The target is an FMN reductase from Alphaproteobacteria: MKCLAISGSVRKGSTNTALLEAVARLAAPDIDITLYDGIQSLPIFSPDLGDENTPQIVLDFAAQVGEADGLIFSSPEYVHSLPGGLKNAIDWLVPRLELVDKPVALIHASHRGDLMLDTLRDVLQTVTGNYDEENFLRFNLMNLSPPEIFETLSKPDNADQIRQFLNRLNCYIQQRKNPQKAGF

The starting design is a 72-residue minibinder: SEELREAKREFEAARKSLAAVYYEILRVEAEIEAAGGEDSEDLEEELAELKAEFRPARDRVIQLKRRVRRLQ

Predicted structure:
């Protein structure tokens, strides 16, 4: 199973990015998790730039999404909502086909941000139709540095929760590969 | 094959329709934000209707994506 991890933060030393990096390092050998690190470089979405005029950086992003079996999102809350860069990335993907029907799951680095989480859940279910809403993992990692985050998540209980989260996502993905037969 | 070409044409048309609905959602969301929370009830109703249109259109795109994959 190959997953793409997307952090909603472009800030150096972001808790959400460090969470996703730790998850990728702790993943079992059967789960290849790559972080997308280009969200801050995506141009502002414009419907006029669709189809033949789509910027190459957007095509590269979309290709990574298309190659992934599932997506894992983690995002901070900015002004009670999604960061602008994350929403922009999703806007670029919606008129394309890589995100539609793509299995997605959320992991969260804070006890705060419930308004952002509600918004993100609604967006992901609306655009993909394949959000794993029963599979959610949350840690309180506020005020920890990236090395401290990795150390904390490497503790047996936390590492086991991460493995269970990834195993549930893998099961969710596998169930979706066996759709019922349509007429011929 | 001819069946595959037809499925691809339907898929592309469905994709464009879905994108058009999404662009309308973005427009209405921007208008609600510009209103700053003042008397945006008509806009919020329009947004709800657009989201209700989006979901069946998305499901049709998913169905056609799966059909094209099966025919390849």

The site is a patch of loops and helices. The target offers nonpolar surface at Phe45, Pro47, Val94, Pro95, Leu97 and Val100, acidic groups at Asp51, Asp91 and Asp101, and backbone available for hydrogen bonding. The binder meets it with two helices, the first reaching from the target's Leu97 to Phe45 and the second from Thr126 to Asp101. Every structure and binding effect here is computed rather than measured.

## Variant 1: L18K

I'd call L18K a big winner for predicted binding. On the binder's first helix, Leu18 only grazes the target's Val100, whereas lysine hydrogen-bonds to the target backbone at Val94 and Arg96. Its amine probably satisfies carbonyls that leucine cannot. Binder Arg55 also gains a hydrogen bond to target Thr126. This becomes the running best.

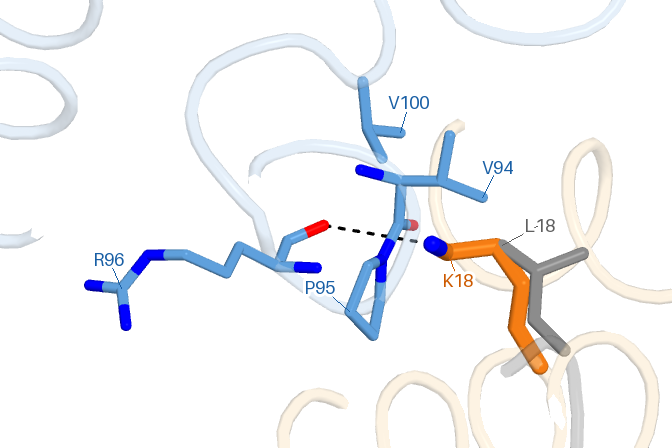
L18K, with the old side chain gray, the new one orange, and target Val94, Pro95, Arg96 and Val100 blue. Here and below, any dashes link polar atoms that lie close in one sampled model; a bond that most other predictions lack is treated as absent in the text.

## Variant 2: Y22F

Once Y22F is introduced, the modelled interaction stays about the same. This first-helix ring loses its hydrogen bond to target Asp91 but still rests against Phe45, Val94 and Pro95, so the hydroxyl seems dispensable. The running best keeps tyrosine.

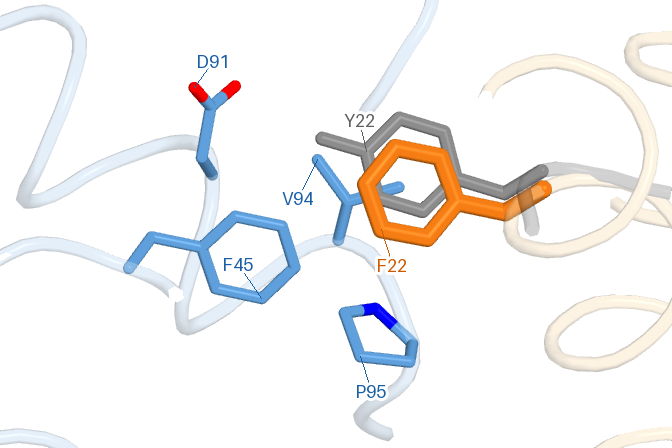
Y22F beside target Phe45, Asp91, Val94 and Pro95.

## Variant 3: Y22I

Next is Y22I, and the result is a far looser predicted binder than the running best. No reliable bound arrangement emerges. I suspect a short, branched side chain cannot cover the target's Phe45, Val94 and Pro95 as a flat ring does.

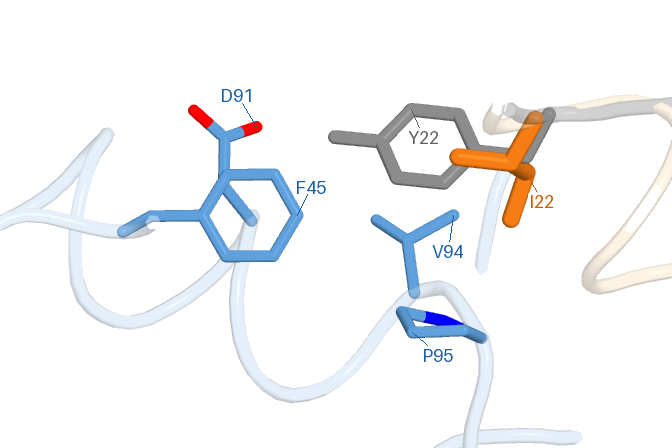
Y22I laid onto the earlier design's pose, with target Phe45, Asp91, Val94 and Pro95.

## Variant 4: Y22K

I'd call Y22K a heavy loser for predicted binding. Lysine could in principle pair with target Asp91, but the binder can no longer be placed with confidence. Since phenylalanine serves here and isoleucine does not, the aromatic ring looks like the important feature.

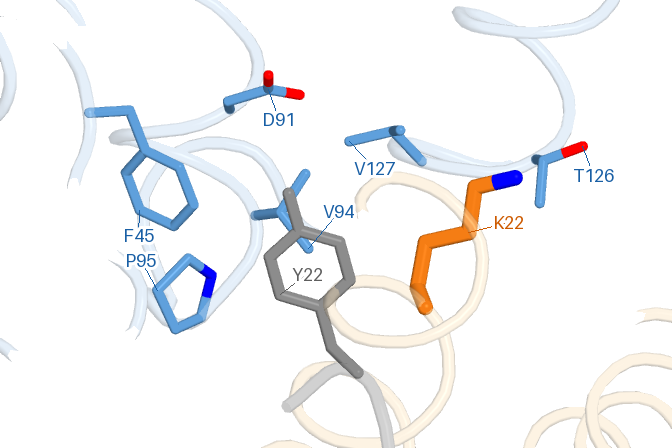
Y22K among target Phe45, Asp91, Val94, Pro95, Thr126 and Val127.

## Variant 5: K18Q

With K18Q in place, the computed interaction weakens sharply, and the docking becomes uncertain. Glutamine can donate hydrogen bonds, but it may lack the reach or charge with which lysine engages the target backbone at Val94 and Arg96.

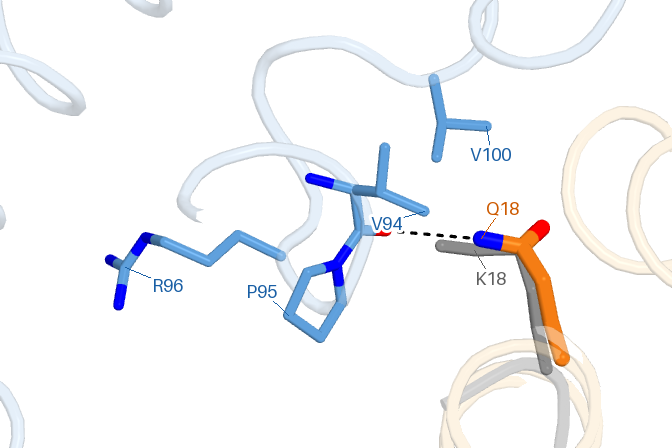
K18Q near target Val94, Pro95, Arg96 and Val100.

## Variant 6: A19I

The swap here is A19I, and it is expected to bind far more loosely than the running best. Both side chains sit against target Pro95, but other contacts go: binder Lys18 with target Arg96, binder Tyr23 with target Pro95, and binder Val61 with target Val100. Salt bridges form from binder Glu29 and Lys51 to target Lys87 and Asp122, respectively, without compensating. The extra bulk probably shifts the first helix.

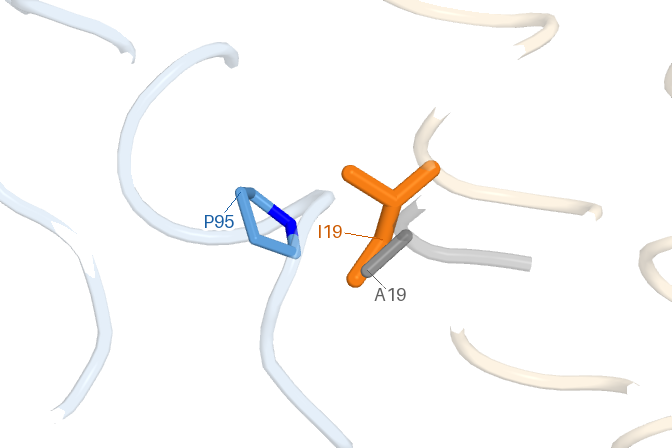
A19I next to target Pro95.

## Variant 7: K18H

I'd count K18H a loser for modelled binding. Histidine merely brushes the target's Val94, Pro95, Arg96 and Val100, without lysine's backbone hydrogen bonds. Binder Arg15 also lets go of target Asp51 and Pro95, and binder Tyr22 loses its bond to target Asp91, suggesting that lysine helps seat its neighbours.

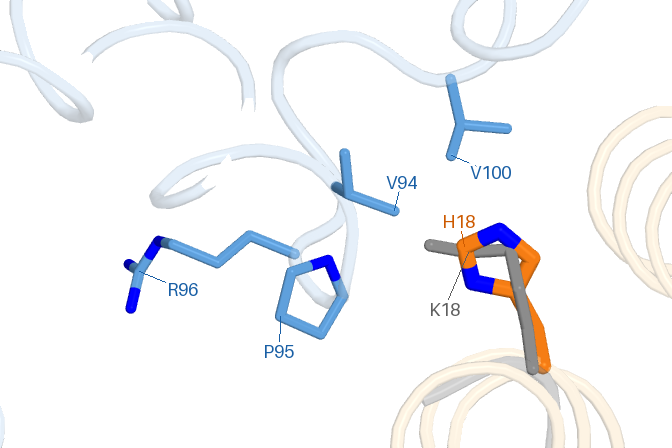
K18H with target Val94, Pro95, Arg96 and Val100.

## Variant 8: A19R

Once A19R goes in, the predicted interaction weakens. Arginine keeps alanine's contact with target Pro95 and adds a salt bridge to Asp51, but binder Arg15 loses its hydrogen bond to the target's Pro95 backbone. I read this as crowding again, perhaps milder because arginine bends more readily than isoleucine.

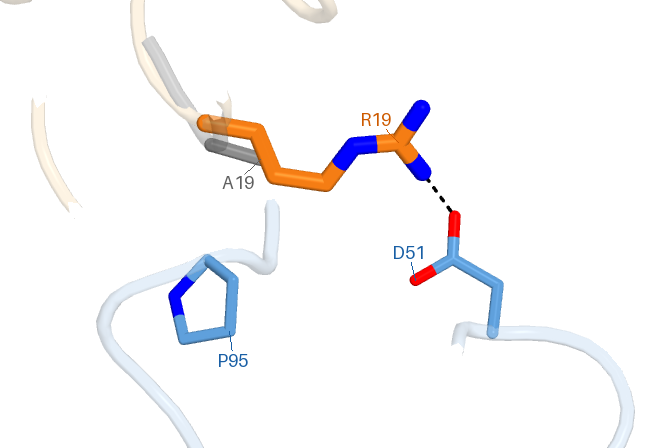
A19R beside target Asp51 and Pro95.

## Variant 9: R55D

Now it is R55D, on the second helix, giving a looser predicted binder than the running best. Arginine forms a salt bridge with target Asp122 and a hydrogen bond with Thr126, while aspartate hardly reaches Thr126. It is probably too short, and its charge is ill suited to an acidic neighbour.

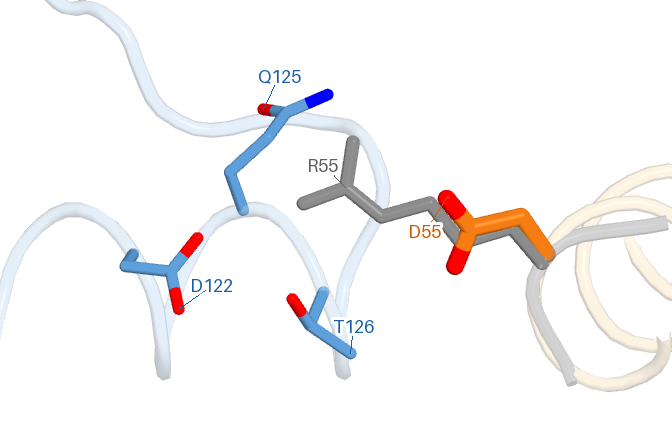
R55D near target Asp122, Gln125 and Thr126.

## Variant 10: F54L

I'd call F54L a major loser for computed binding. From the binder's second helix, Phe54 lies against target Val94 and Thr126; with leucine, no dependable complex appears. Being hydrophobic is apparently not enough here.

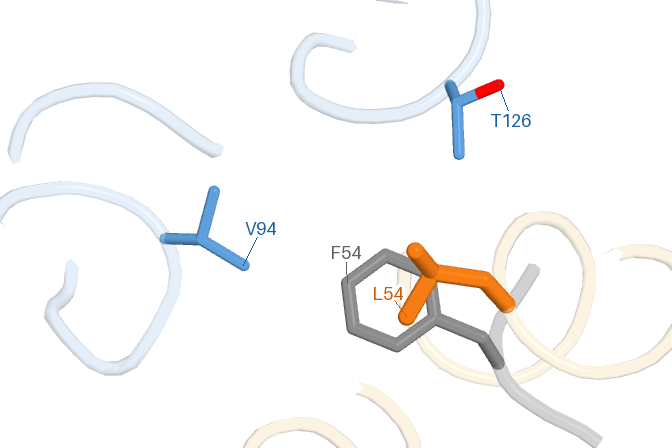
F54L with target Val94 and Thr126.

## Variant 11: F54N

Once F54N is introduced, the modelled interaction weakens greatly. The binder's placement is again unresolved, and a small polar amide seems a poor substitute for a broad ring against target Val94.

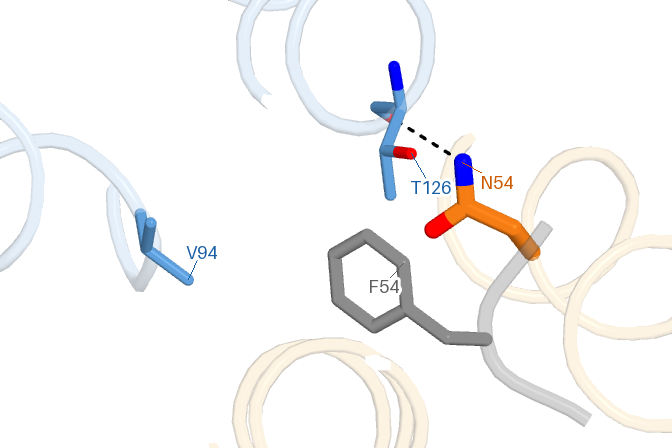
F54N beside target Val94 and Thr126.

## Variant 12: F54H

This time it is F54H, and the binder is predicted to hold far more loosely than the running best. Histidine retains a ring, yet yields no trustworthy binding geometry. Together, these swaps suggest that the target's Val94 and Thr126 favor phenylalanine's combination of size and nonpolar surface.

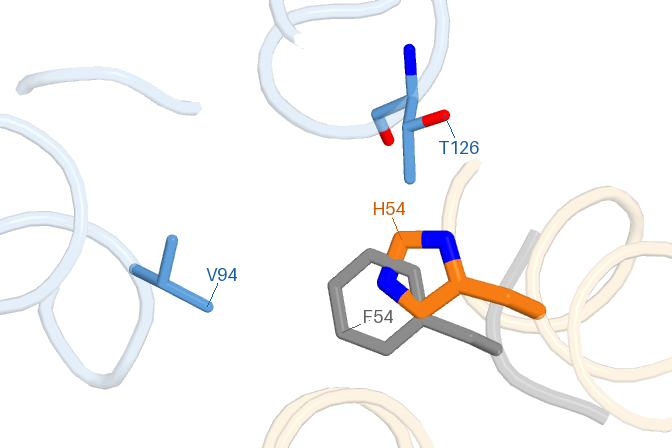
F54H near target Val94 and Thr126.

## Variant 13: F11L

I'd call F11L a big winner for modelled binding. On the first helix, leucine leans on target Leu97 just as phenylalanine does. Binder Lys65 gains a hydrogen bond to that residue's backbone, while binder Arg55 loses its salt bridge to target Asp122. The smaller side chain may let the helices settle better, though the contacts alone don't explain so large a gain. F11L joins L18K in the running best.

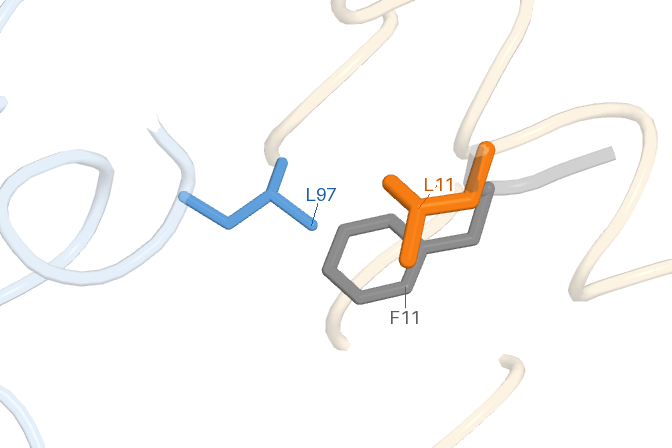
F11L next to target Leu97.

## Variant 14: K65E

With K65E introduced, the predicted interaction weakens drastically. On the second helix, lysine hydrogen-bonds to the target backbone at Leu97 and Val100; with glutamate, the binder finds no convincing position. A carboxylate cannot donate those bonds and may be repelled by target Glu98 and Asp101.

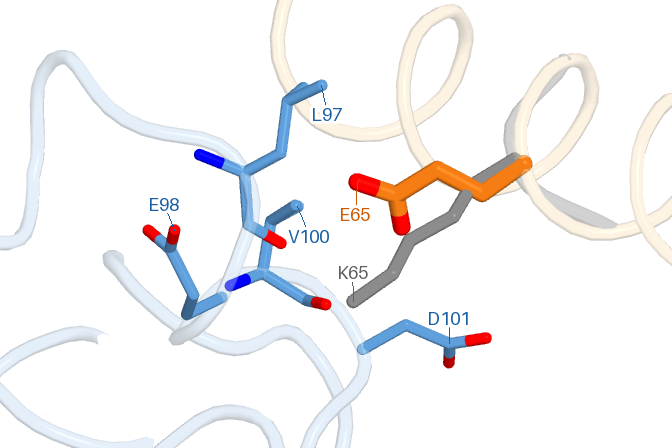
K65E laid onto the earlier design's pose, with target Leu97, Glu98, Val100 and Asp101.

## Variant 15: D42G

The swap under test is D42G, and it is expected to bind about as tightly as the running best. Neither residue at this second-helix position makes a lasting contact with the target, which probably explains the indifference. Aspartate stays.

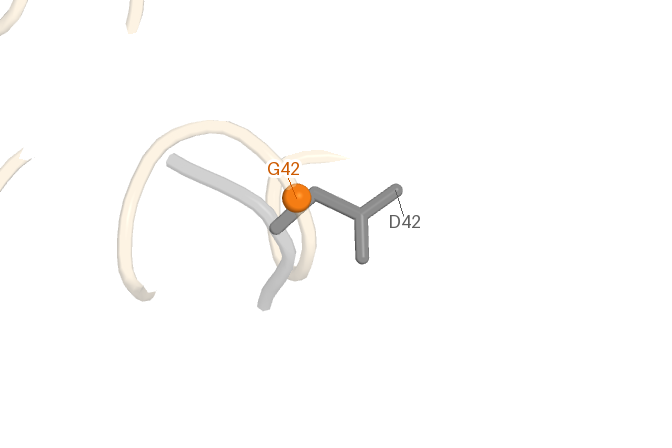
D42G, with no target residue close enough to draw.

## Variant 16: R15L

I'd call R15L a loser for predicted binding. Leucine preserves this first-helix position's contact with target Arg96 and Leu97, but gives up the salt bridge to Asp51 and the hydrogen bond to the Pro95 backbone. Binder Lys18 also loses its bond to target Arg96. Arginine's charged tip appears to matter beyond its packing.

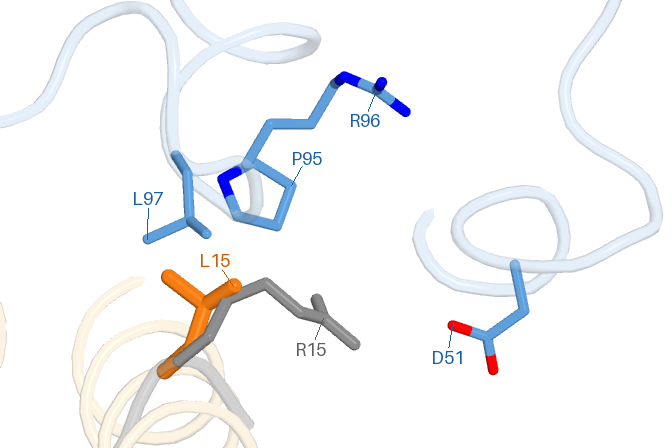
R15L among target Asp51, Pro95, Arg96 and Leu97.

## Variant 17: R15A

Once R15A is in, the computed interaction weakens. Of arginine's target partners, alanine retains only Leu97. Packing also rearranges around binder Tyr22, Tyr23 and Leu26, and Tyr22 loses its hydrogen bond to target Asp91. As with leucine, the missing polar contacts are the likely cost.

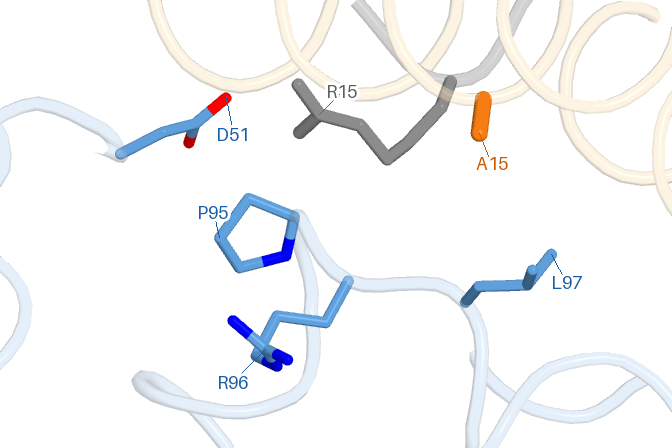
R15A with target Asp51, Pro95, Arg96 and Leu97.

## Variant 18: I62S

Here it is I62S, and predicted binding is about as tight as the running best's. On the second helix, isoleucine nestles against target Val100 and Asp101, whereas serine hydrogen-bonds to Asp101. Binder Arg58 and Lys65 pick up contact with target Val100, plausibly evening the trade. Isoleucine stays.

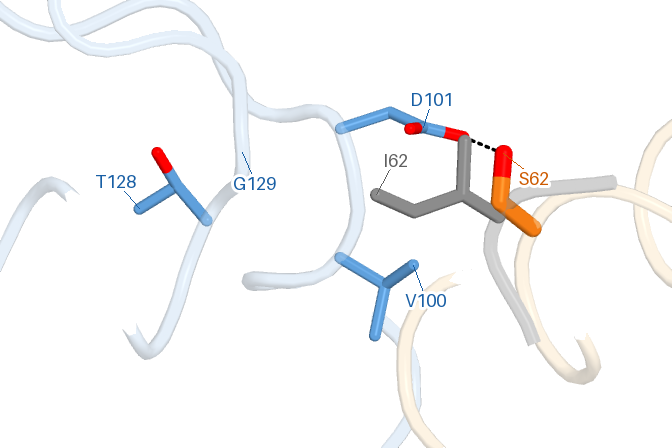
I62S near target Val100, Asp101, Thr128 and Gly129.

## What this target wants

The best design overall carries L18K and F11L, and is predicted to bind far better than the start, with a confidently modelled interface: SEELREAKRELEAARKSKAAVYYEILRVEAEIEAAGGEDSEDLEEELAELKAEFRPARDRVIQLKRRVRRLQ

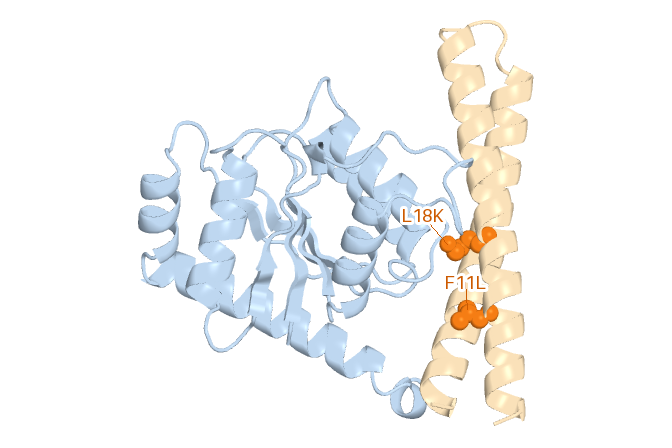
The final complex, with the target pale blue, the binder pale orange, and the F11L and L18K side chains as orange spheres.

The predictions favor long, positively charged hydrogen-bond donors along the target backbone from Val94 to Val100. The binder supplies Lys18, Lys65 and Arg15, the last also pairing with target Asp51. Binder Arg58 bonds to the target backbone at Gln125 and Thr126, and binder Arg66 and Arg69 pair with target Asp101, though no swap tests these.

For packing, they favor specific shapes on the binder: an aromatic ring at 22, phenylalanine at 54, a small residue at 19, and leucine over phenylalanine at 11. Binder Tyr23 and Leu26, also untested, cover target Phe45. There is some latitude at binder positions 42 and 62, which tolerate glycine and serine, respectively.

By the same predictions, a binder should avoid acids at 55 and 65, bulk at 19, and shorter, uncharged replacements at 15 and 18. Even a new salt bridge can accompany weaker predicted binding when existing contacts are lost.